# Editing a minibinder against a Mucorales C2 domain-containing protein

The target, a C2 domain-containing protein from Mucorales (possibly a single domain of it): MQSSSLLGELVVVALKATTREQDPFCVFRVNEIMKRTKTDYGGGSYPIWDDQVNIPIRHGPYQMRVQVFNKDMSPNHLMGEAVIDLSKVMREKEHDGYFPLMCRGQPSGEIYLELTFYLAVREQWKRI

The starting minibinder, 93 residues long: MLIAKIDGLEIYMVEEDSAVLKFKGKKYIAFIDVKSILNNDISGAGLEIFELDKNGLIIENSEEVEREFPNKIKKKIVKEIKKYLKKELKKLQ

In silico complex, binder last:
Amino acid sequence: MQSSSLLGELVVVALKATTREQDPFCVFRVNEIMKRTKTDYGGGSYPIWDDQVNIPIRHGPYQMRVQVFNKDMSPNHLMGEAVIDLSKVMREKEHDGYFPLMCRGQPSGEIYLELTFYLAVREQWKRI
Amino acid sequence: MLIAKIDGLEIYMVEEDSAVLKFKGKKYIAFIDVKSILNNDISGAGLEIFELDKNGLIIENSEEVEREFPNKIKKKIVKEIKKYLKKELKKLQ
């Protein structure tokens, strides 16, 4: 079912983070859409995922919530989280950098993300 | 989209690789290994479930998922998701 039209596709490449755990993975959420990276088994305090997720953007608010977890034997352990404003990447098409992570209100590290926004091709294509 | 109800468990597909589960007044996110499920892996290993808070974020240190979604229940969820995915694939033919 379509409650709104597709505005574009957000491509998120999760490259590395500064965390304290061995087997991290990331979860990204924009509105109702959630995507996760693969777990970087044995990545340690400086995991390198080099993993990509694609998130369709249909409506605002235009912000992405990021949670970094350690995949433990028991319940997953939250390493850090962030809220990223997507206005820059949607305007400029690219936004790469380190984003600070917070855990329980305290700085817990950084995550390096490469964000790319691809505008959906719609009315122009149909009306040729 | 709600694709099934199993003994009070509701399964809502959100993307081809994710579903929201509602059970006993709580919400969960299930991440789906689509290739594994379409290759008839019914073991439940292609399904990873996390509990969500009221804001839709994954809850740290939740033991409830292991209690509520043992492999027996995961297999039932996988079967419903596989049916849905196969139906969607037929629309491409």

The site is a set of target strands and their adjoining loops. Target F25, V27, I33, M34 and F69 offer nonpolar surface, R29, K35 and R36 offer positive charge, and a loop from S74 to L78 lies alongside. All structures and binding effects here are model predictions, not experimental findings. Each round edits the parent, meaning the best design so far, and is compared with it.

1. Should E15K be adopted, the target is predicted to be held far more weakly. Binder E15, on the second strand, lies against target I33, K35 and P56 and forms a salt bridge with K35. Lysine would put like charges together, a plausible reason why the model cannot place this variant reliably. The starting design remains the parent.

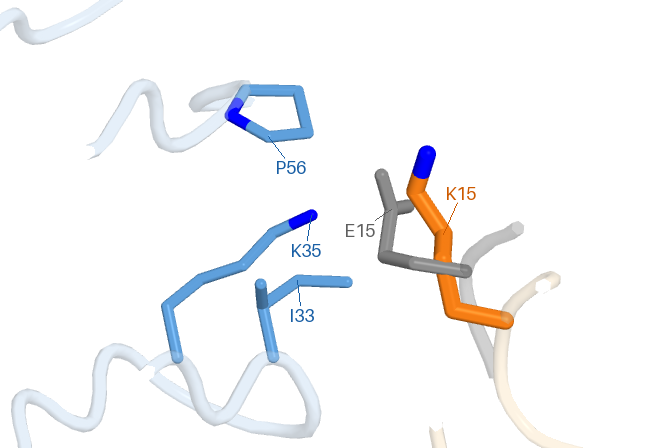
E15K beside target I33, K35 and P56, with the old side chain gray, the new one orange and target residues blue. Dashes in these pictures mark polar contacts in a single prediction; some don't hold up in repeat predictions, and the text doesn't count them.

2. Together, V14L, E48L and L57I are predicted to disfavor complex formation. In the parent, binder V14 rests on target E32 and I33, binder E48 pairs with target R36 and K71, and binder L57 meets target R65 and Q67. Leucine cannot keep the salt bridges, but with no dependable pose and three edits at once, the cause stays open. None is kept.

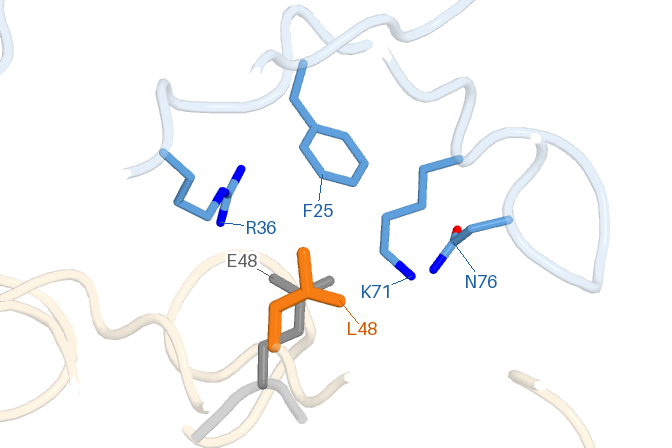
E48L with target F25, R36, K71 and N76.

3. For I29T, G56F and E60K, the predicted effect on binding is unfavorable. Binder T29 still meets target M34. Binder F56 leans on target R29, replacing glycine's backbone hydrogen bond, and binder K60 gives up glutamate's hydrogen bond to target H77 and its contact with H77 and L78. Binder F50 also leaves target N76, and binder I58 leaves target M34. Any of these losses could matter, and the parent stands.

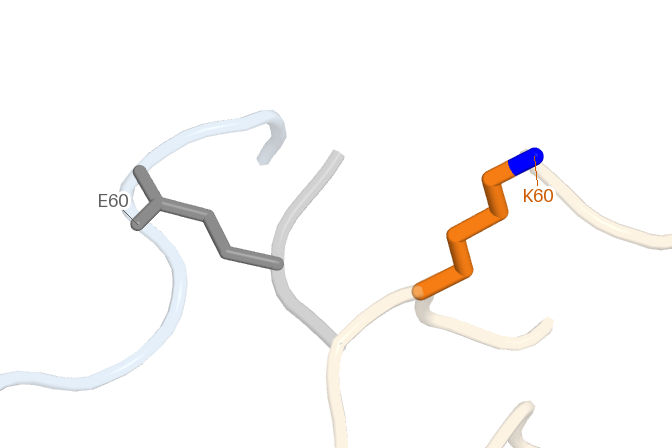
E60K, with the old binder laid onto the new pose and no target residue near enough to draw.

4. Should E15R be adopted, the modelled hold on the target is much weaker, and no reliable pose emerges. Arginine, like lysine, replaces the acidic partner of target K35 with a positive charge. Two single edits now suggest that this spot needs its acid, so E15 stays.

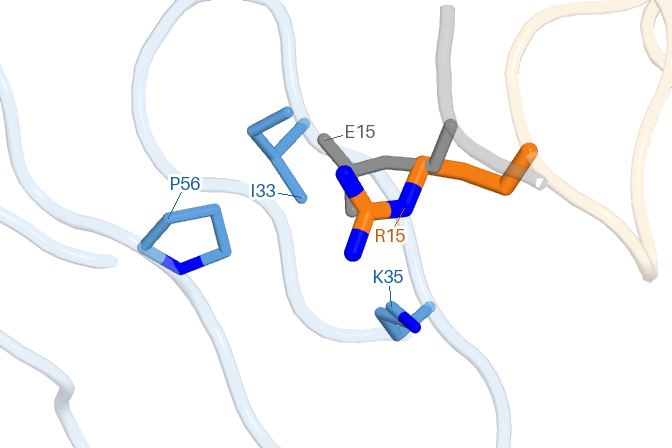
E15R with target I33, K35 and P56.

5. The combination I29S, E48Y and I58L is predicted to strongly disfavor complex formation. Serine removes nonpolar bulk beside target M34, and tyrosine removes the charge facing target R36 and K71. Leucine moves the branch point of binder I58, a loop residue that fits against target V27, M34 and F69. The pose is too uncertain to separate these effects, and all are dropped.

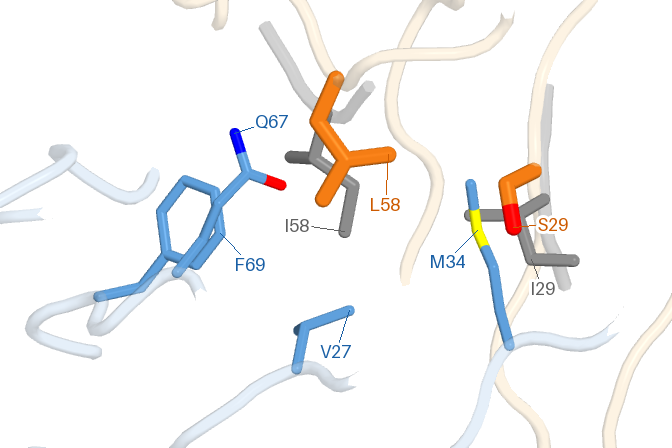
I58L and I29S with target V27, M34, Q67 and F69.

6. With E15W, L57Q and S62E, the computed effect on binding is very unfavorable. Tryptophan cannot pair with target K35, glutamine makes the contact with target R65 and Q67 more polar, and glutamate enlarges a loop residue that only grazes target P75. The result fits a need for binder E15, though it does not isolate it and gives no trustworthy pose. The parent is unchanged.

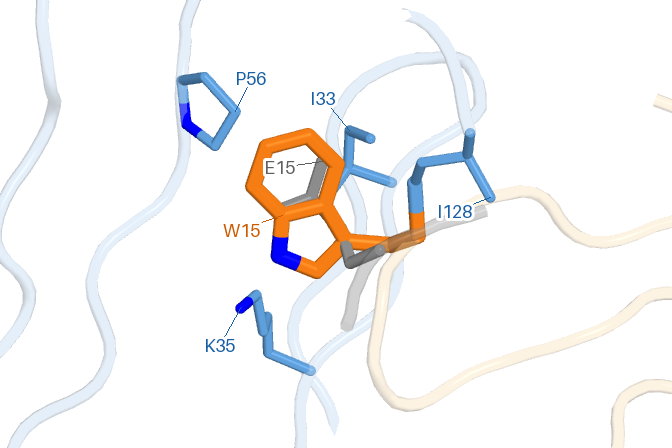
E15W with target I33, K35, P56 and I128.

7. Should E15D, E48D and L52I be adopted, a far weaker hold is expected. These edits look conservative, yet the model finds no convincing pose. Each aspartate is one carbon shorter than glutamate and may fall short of its basic partners, while isoleucine reshapes binder L52's contact with target M34. Keeping charge and polarity is not enough here, and the set is discarded.

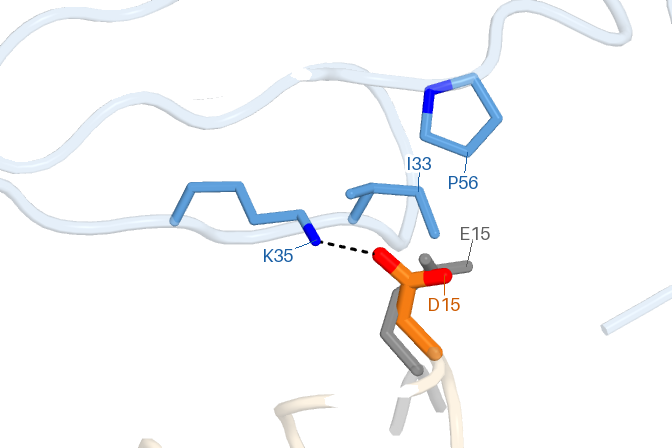
E15D with target I33, K35 and P56.

8. E48M on its own is predicted to disfavor complex formation and leaves the pose uncertain. Methionine has roughly glutamate's reach but no charge to offer target R36 and K71. That suggests the acid on the binder's fifth strand matters, and E48 is retained.

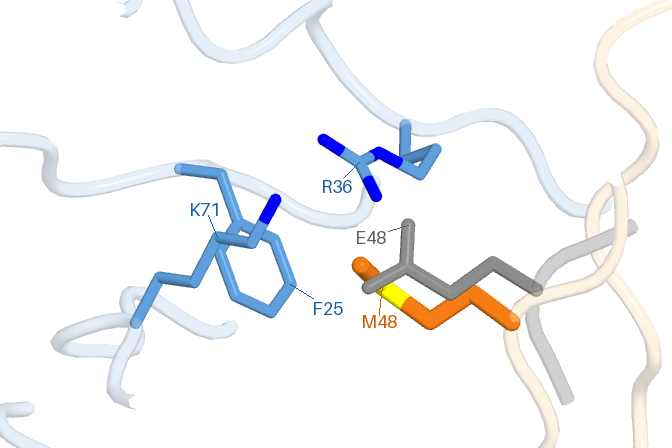
E48M with target F25, R36 and K71.

9. For D17L, F31W and F50H, the predicted effect on binding is strongly unfavorable. Leucine removes binder D17's salt bridge to target K35. Tryptophan enlarges the ring lying across target V27, M34, K35 and R36, and histidine puts a smaller, polar ring against target F25 and N76. Without a reliable pose, no one edit can be blamed, and none goes forward.

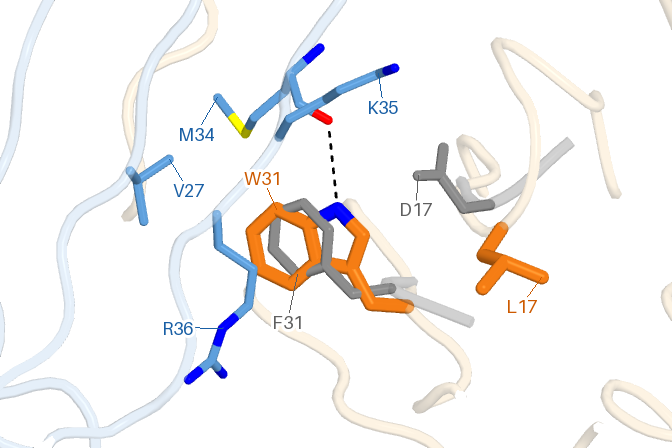
F31W and D17L with target V27, M34, K35 and R36.

10. Should F31L be adopted, the target is predicted to be held far more weakly, with no settled pose. Binder F31, on the fourth strand, covers target V27 and the stretch from M34 to R36. Leucine is also nonpolar, so the likely requirement is the size and flat shape of the phenyl ring, which the larger tryptophan would also alter. F31 stays.

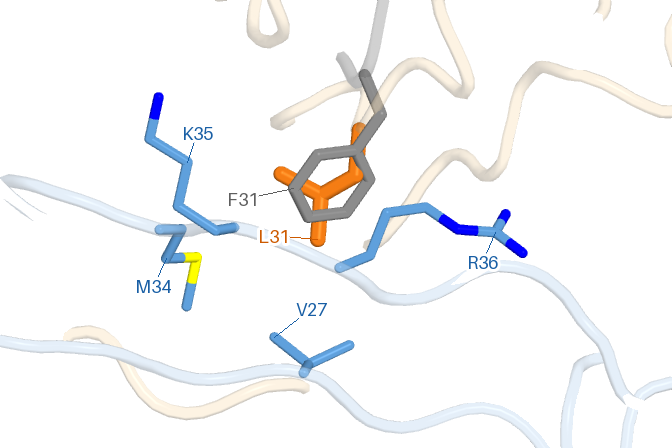
F31L with target V27, M34, K35 and R36.

11. E48Y alone is predicted to disfavor complex formation. The tyrosine only brushes target R36 and K71, where glutamate forms salt bridges. Binder S62 gains contact with target P75 and a hydrogen bond to the target N76 backbone, while binder N61 leaves P75. As with methionine, lost charge pairing is the likely cost, and the edit is dropped.

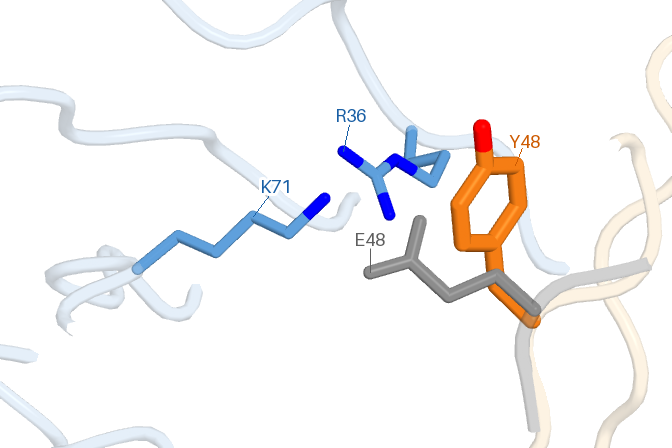
E48Y with target R36 and K71.

12. With F50V, N55H and G56L, the modelled effect on binding is very unfavorable. Valine offers target F25 and N76 much less surface. Binder N55 and G56 hydrogen-bond to target R29 through their backbone, and replacing glycine may restrict the loop shape that allows this. With no dependable pose these remain guesses, and the parent stands.

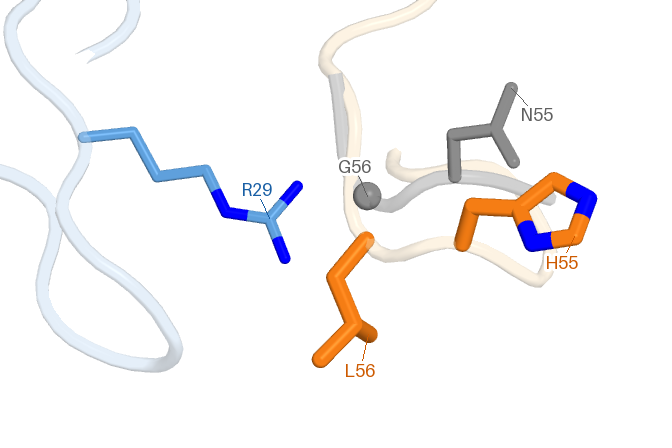
G56L and N55H with target R29.

13. Should S18H, I29V and N71D be adopted, the target is predicted to be held more tightly. Binder S18, on the third strand, hardly reaches target M34, whereas histidine settles against target I33 and M34 and hydrogen-bonds to the M34 backbone. Binder V29 keeps its contact with M34, and helical position 71 makes no lasting contact before or after. Binder V14 leaves target I33, binder E15 loses its close packing with target K35, and binder N55 loses its bond to target R29. Histidine is the most visible explanation, but is not tested alone. This variant becomes the parent.

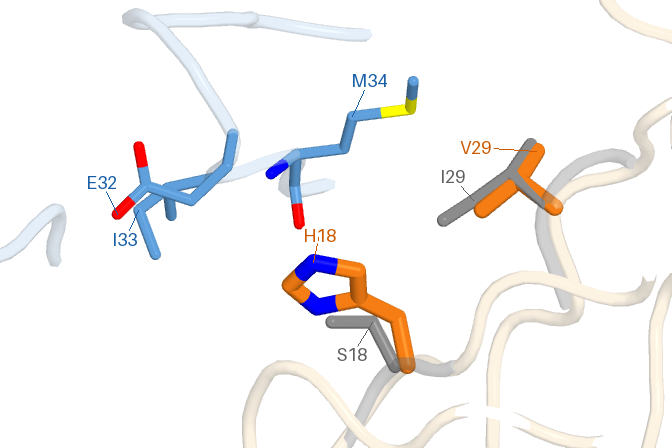
S18H and I29V with target E32, I33 and M34.

14. A45S is predicted to leave complex formation about unaffected. Neither alanine nor serine at this binder loop position stays in contact with the target. A salt bridge that the parent has between binder E60 and target R104 disappears at little apparent cost. The edit is not kept.

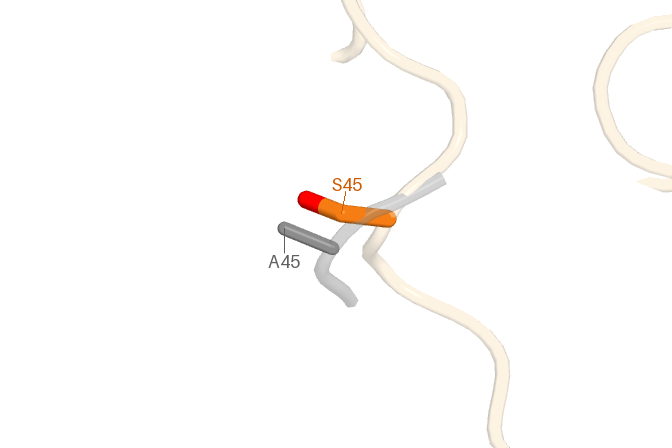
A45S, with no target residue near enough to draw.

15. For I59K, the predicted effect on binding is favorable. Binder I59 has no lasting target contact, and lysine only skims target N76, so the contacts do not explain the gain. A charged side chain may simply suit this loop position better. K59 joins the parent.

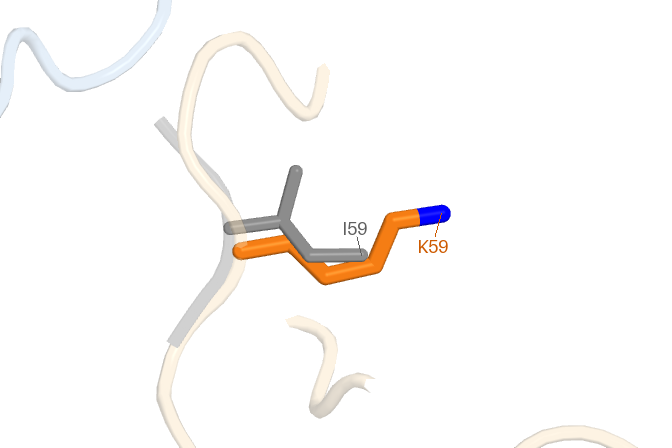
I59K, with no target residue near enough to draw.

16. Should I58F be adopted, a much weaker hold is predicted. Phenylalanine keeps isoleucine's contacts with target V27, M34 and F69 and its backbone hydrogen bond to target Q67, and adds packing against Q67. However, binder F50 and N61 lose their contacts with target P75 and N76. The larger ring may shift the binder away from that loop, so I58 stays.

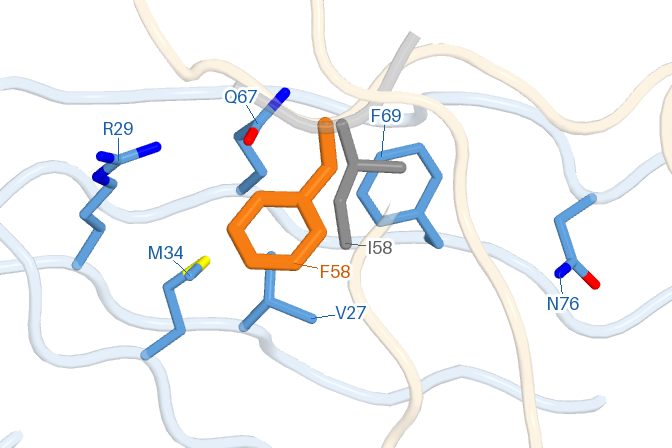
I58F with target V27, R29, M34, Q67, F69 and N76.

17. I58G is predicted to strongly disfavor complex formation. Glycine keeps only a faint contact with target F69, losing target V27, M34 and the hydrogen bond to Q67, and binder L57 also leaves Q67. With both larger and smaller residues faring poorly, this patch appears to need isoleucine's fit. The parent is unchanged.

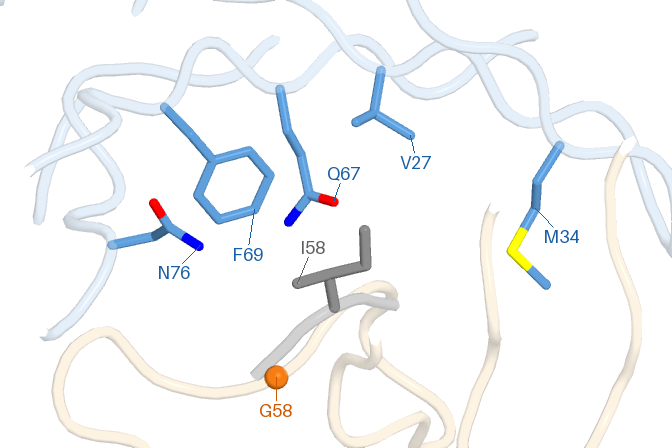
I58G with target V27, M34, Q67, F69 and N76.

18. With V20E, S62D and E66K, the computed effect on binding is favorable. Binder D62 now sits against target P75, which serine only grazes. Binder K66, in a helix, newly brushes target S74, while binder position 20 still makes no lasting contact. Binder E48 moves against target R36 but loses its bridge to target K71, and binder N61 loses its backbone bond to target N76. Closer contact around target P75 may help, though the credit cannot be divided. All three edits enter the parent.

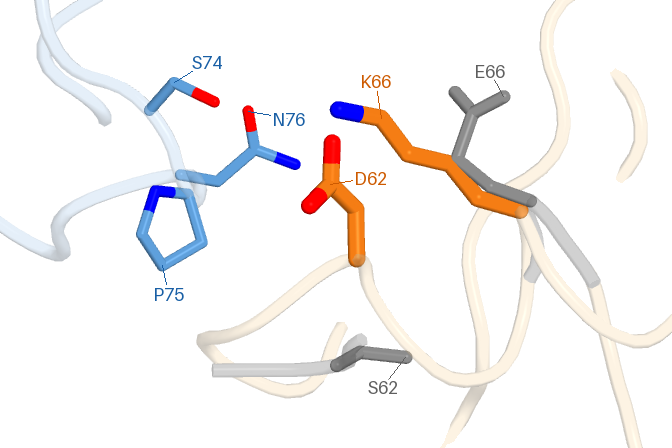
S62D and E66K with target S74, P75 and N76.

19. Should D17Y, F50R and G56I be adopted, the target is expected to be held far more weakly. Tyrosine removes an acid from target K35, arginine replaces the ring against target F25 with a charge, and isoleucine stiffens the loop that bonds to target R29. The model cannot place the variant reliably, so the cause is unresolved and the parent stands.

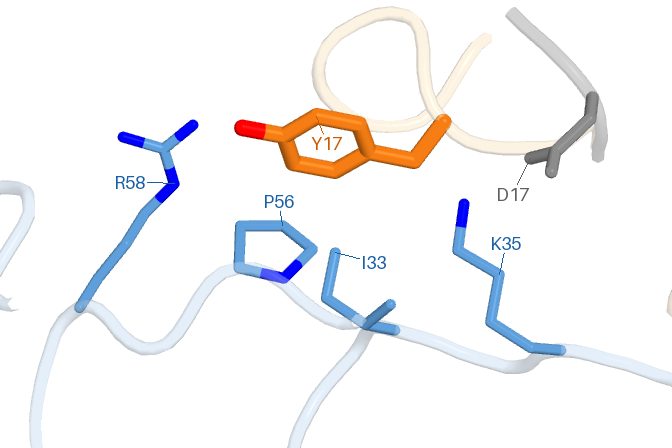
D17Y, with the variant laid onto the earlier design's pose, near target I33, K35, P56 and R58.

The best design comes from round 18 and carries S18H, V20E, I29V, I59K, S62D, E66K and N71D. It is predicted to bind far better than the start, with a confidently modelled interface.

Its sequence: MLIAKIDGLEIYMVEEDHAELKFKGKKYVAFIDVKSILNNDISGAGLEIFELDKNGLIKENDEEVKREFPDKIKKKIVKEIKKYLKKELKKLQ

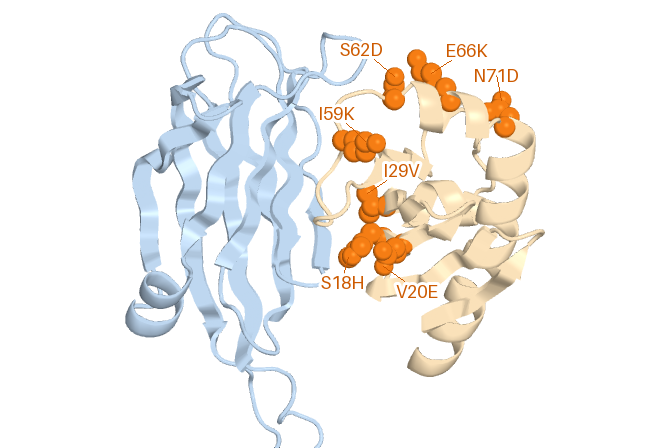
The whole final complex, with the target pale blue, the binder pale orange and side chains that differ from the start as orange spheres.

The predictions favor a closely fitted nonpolar center around target V27, M34 and F69. Single edits support phenylalanine at binder 31 and isoleucine at 58, with V29 and L52 also covering target M34. Beside this center, they favor glutamate at binder 15 and 48, facing target K35 and R36. Binder D17, F50, G56 and E60 look worth keeping, though they change only in combinations.

The predicted gains come from around this center: lysine at binder 59, and sets that include histidine at 18 against target I33 and M34 or aspartate at 62 against target P75. The predictions argue against positive charge at binder 15, neutral residues at 48, leucine at 31, and a much larger or smaller side chain at 58.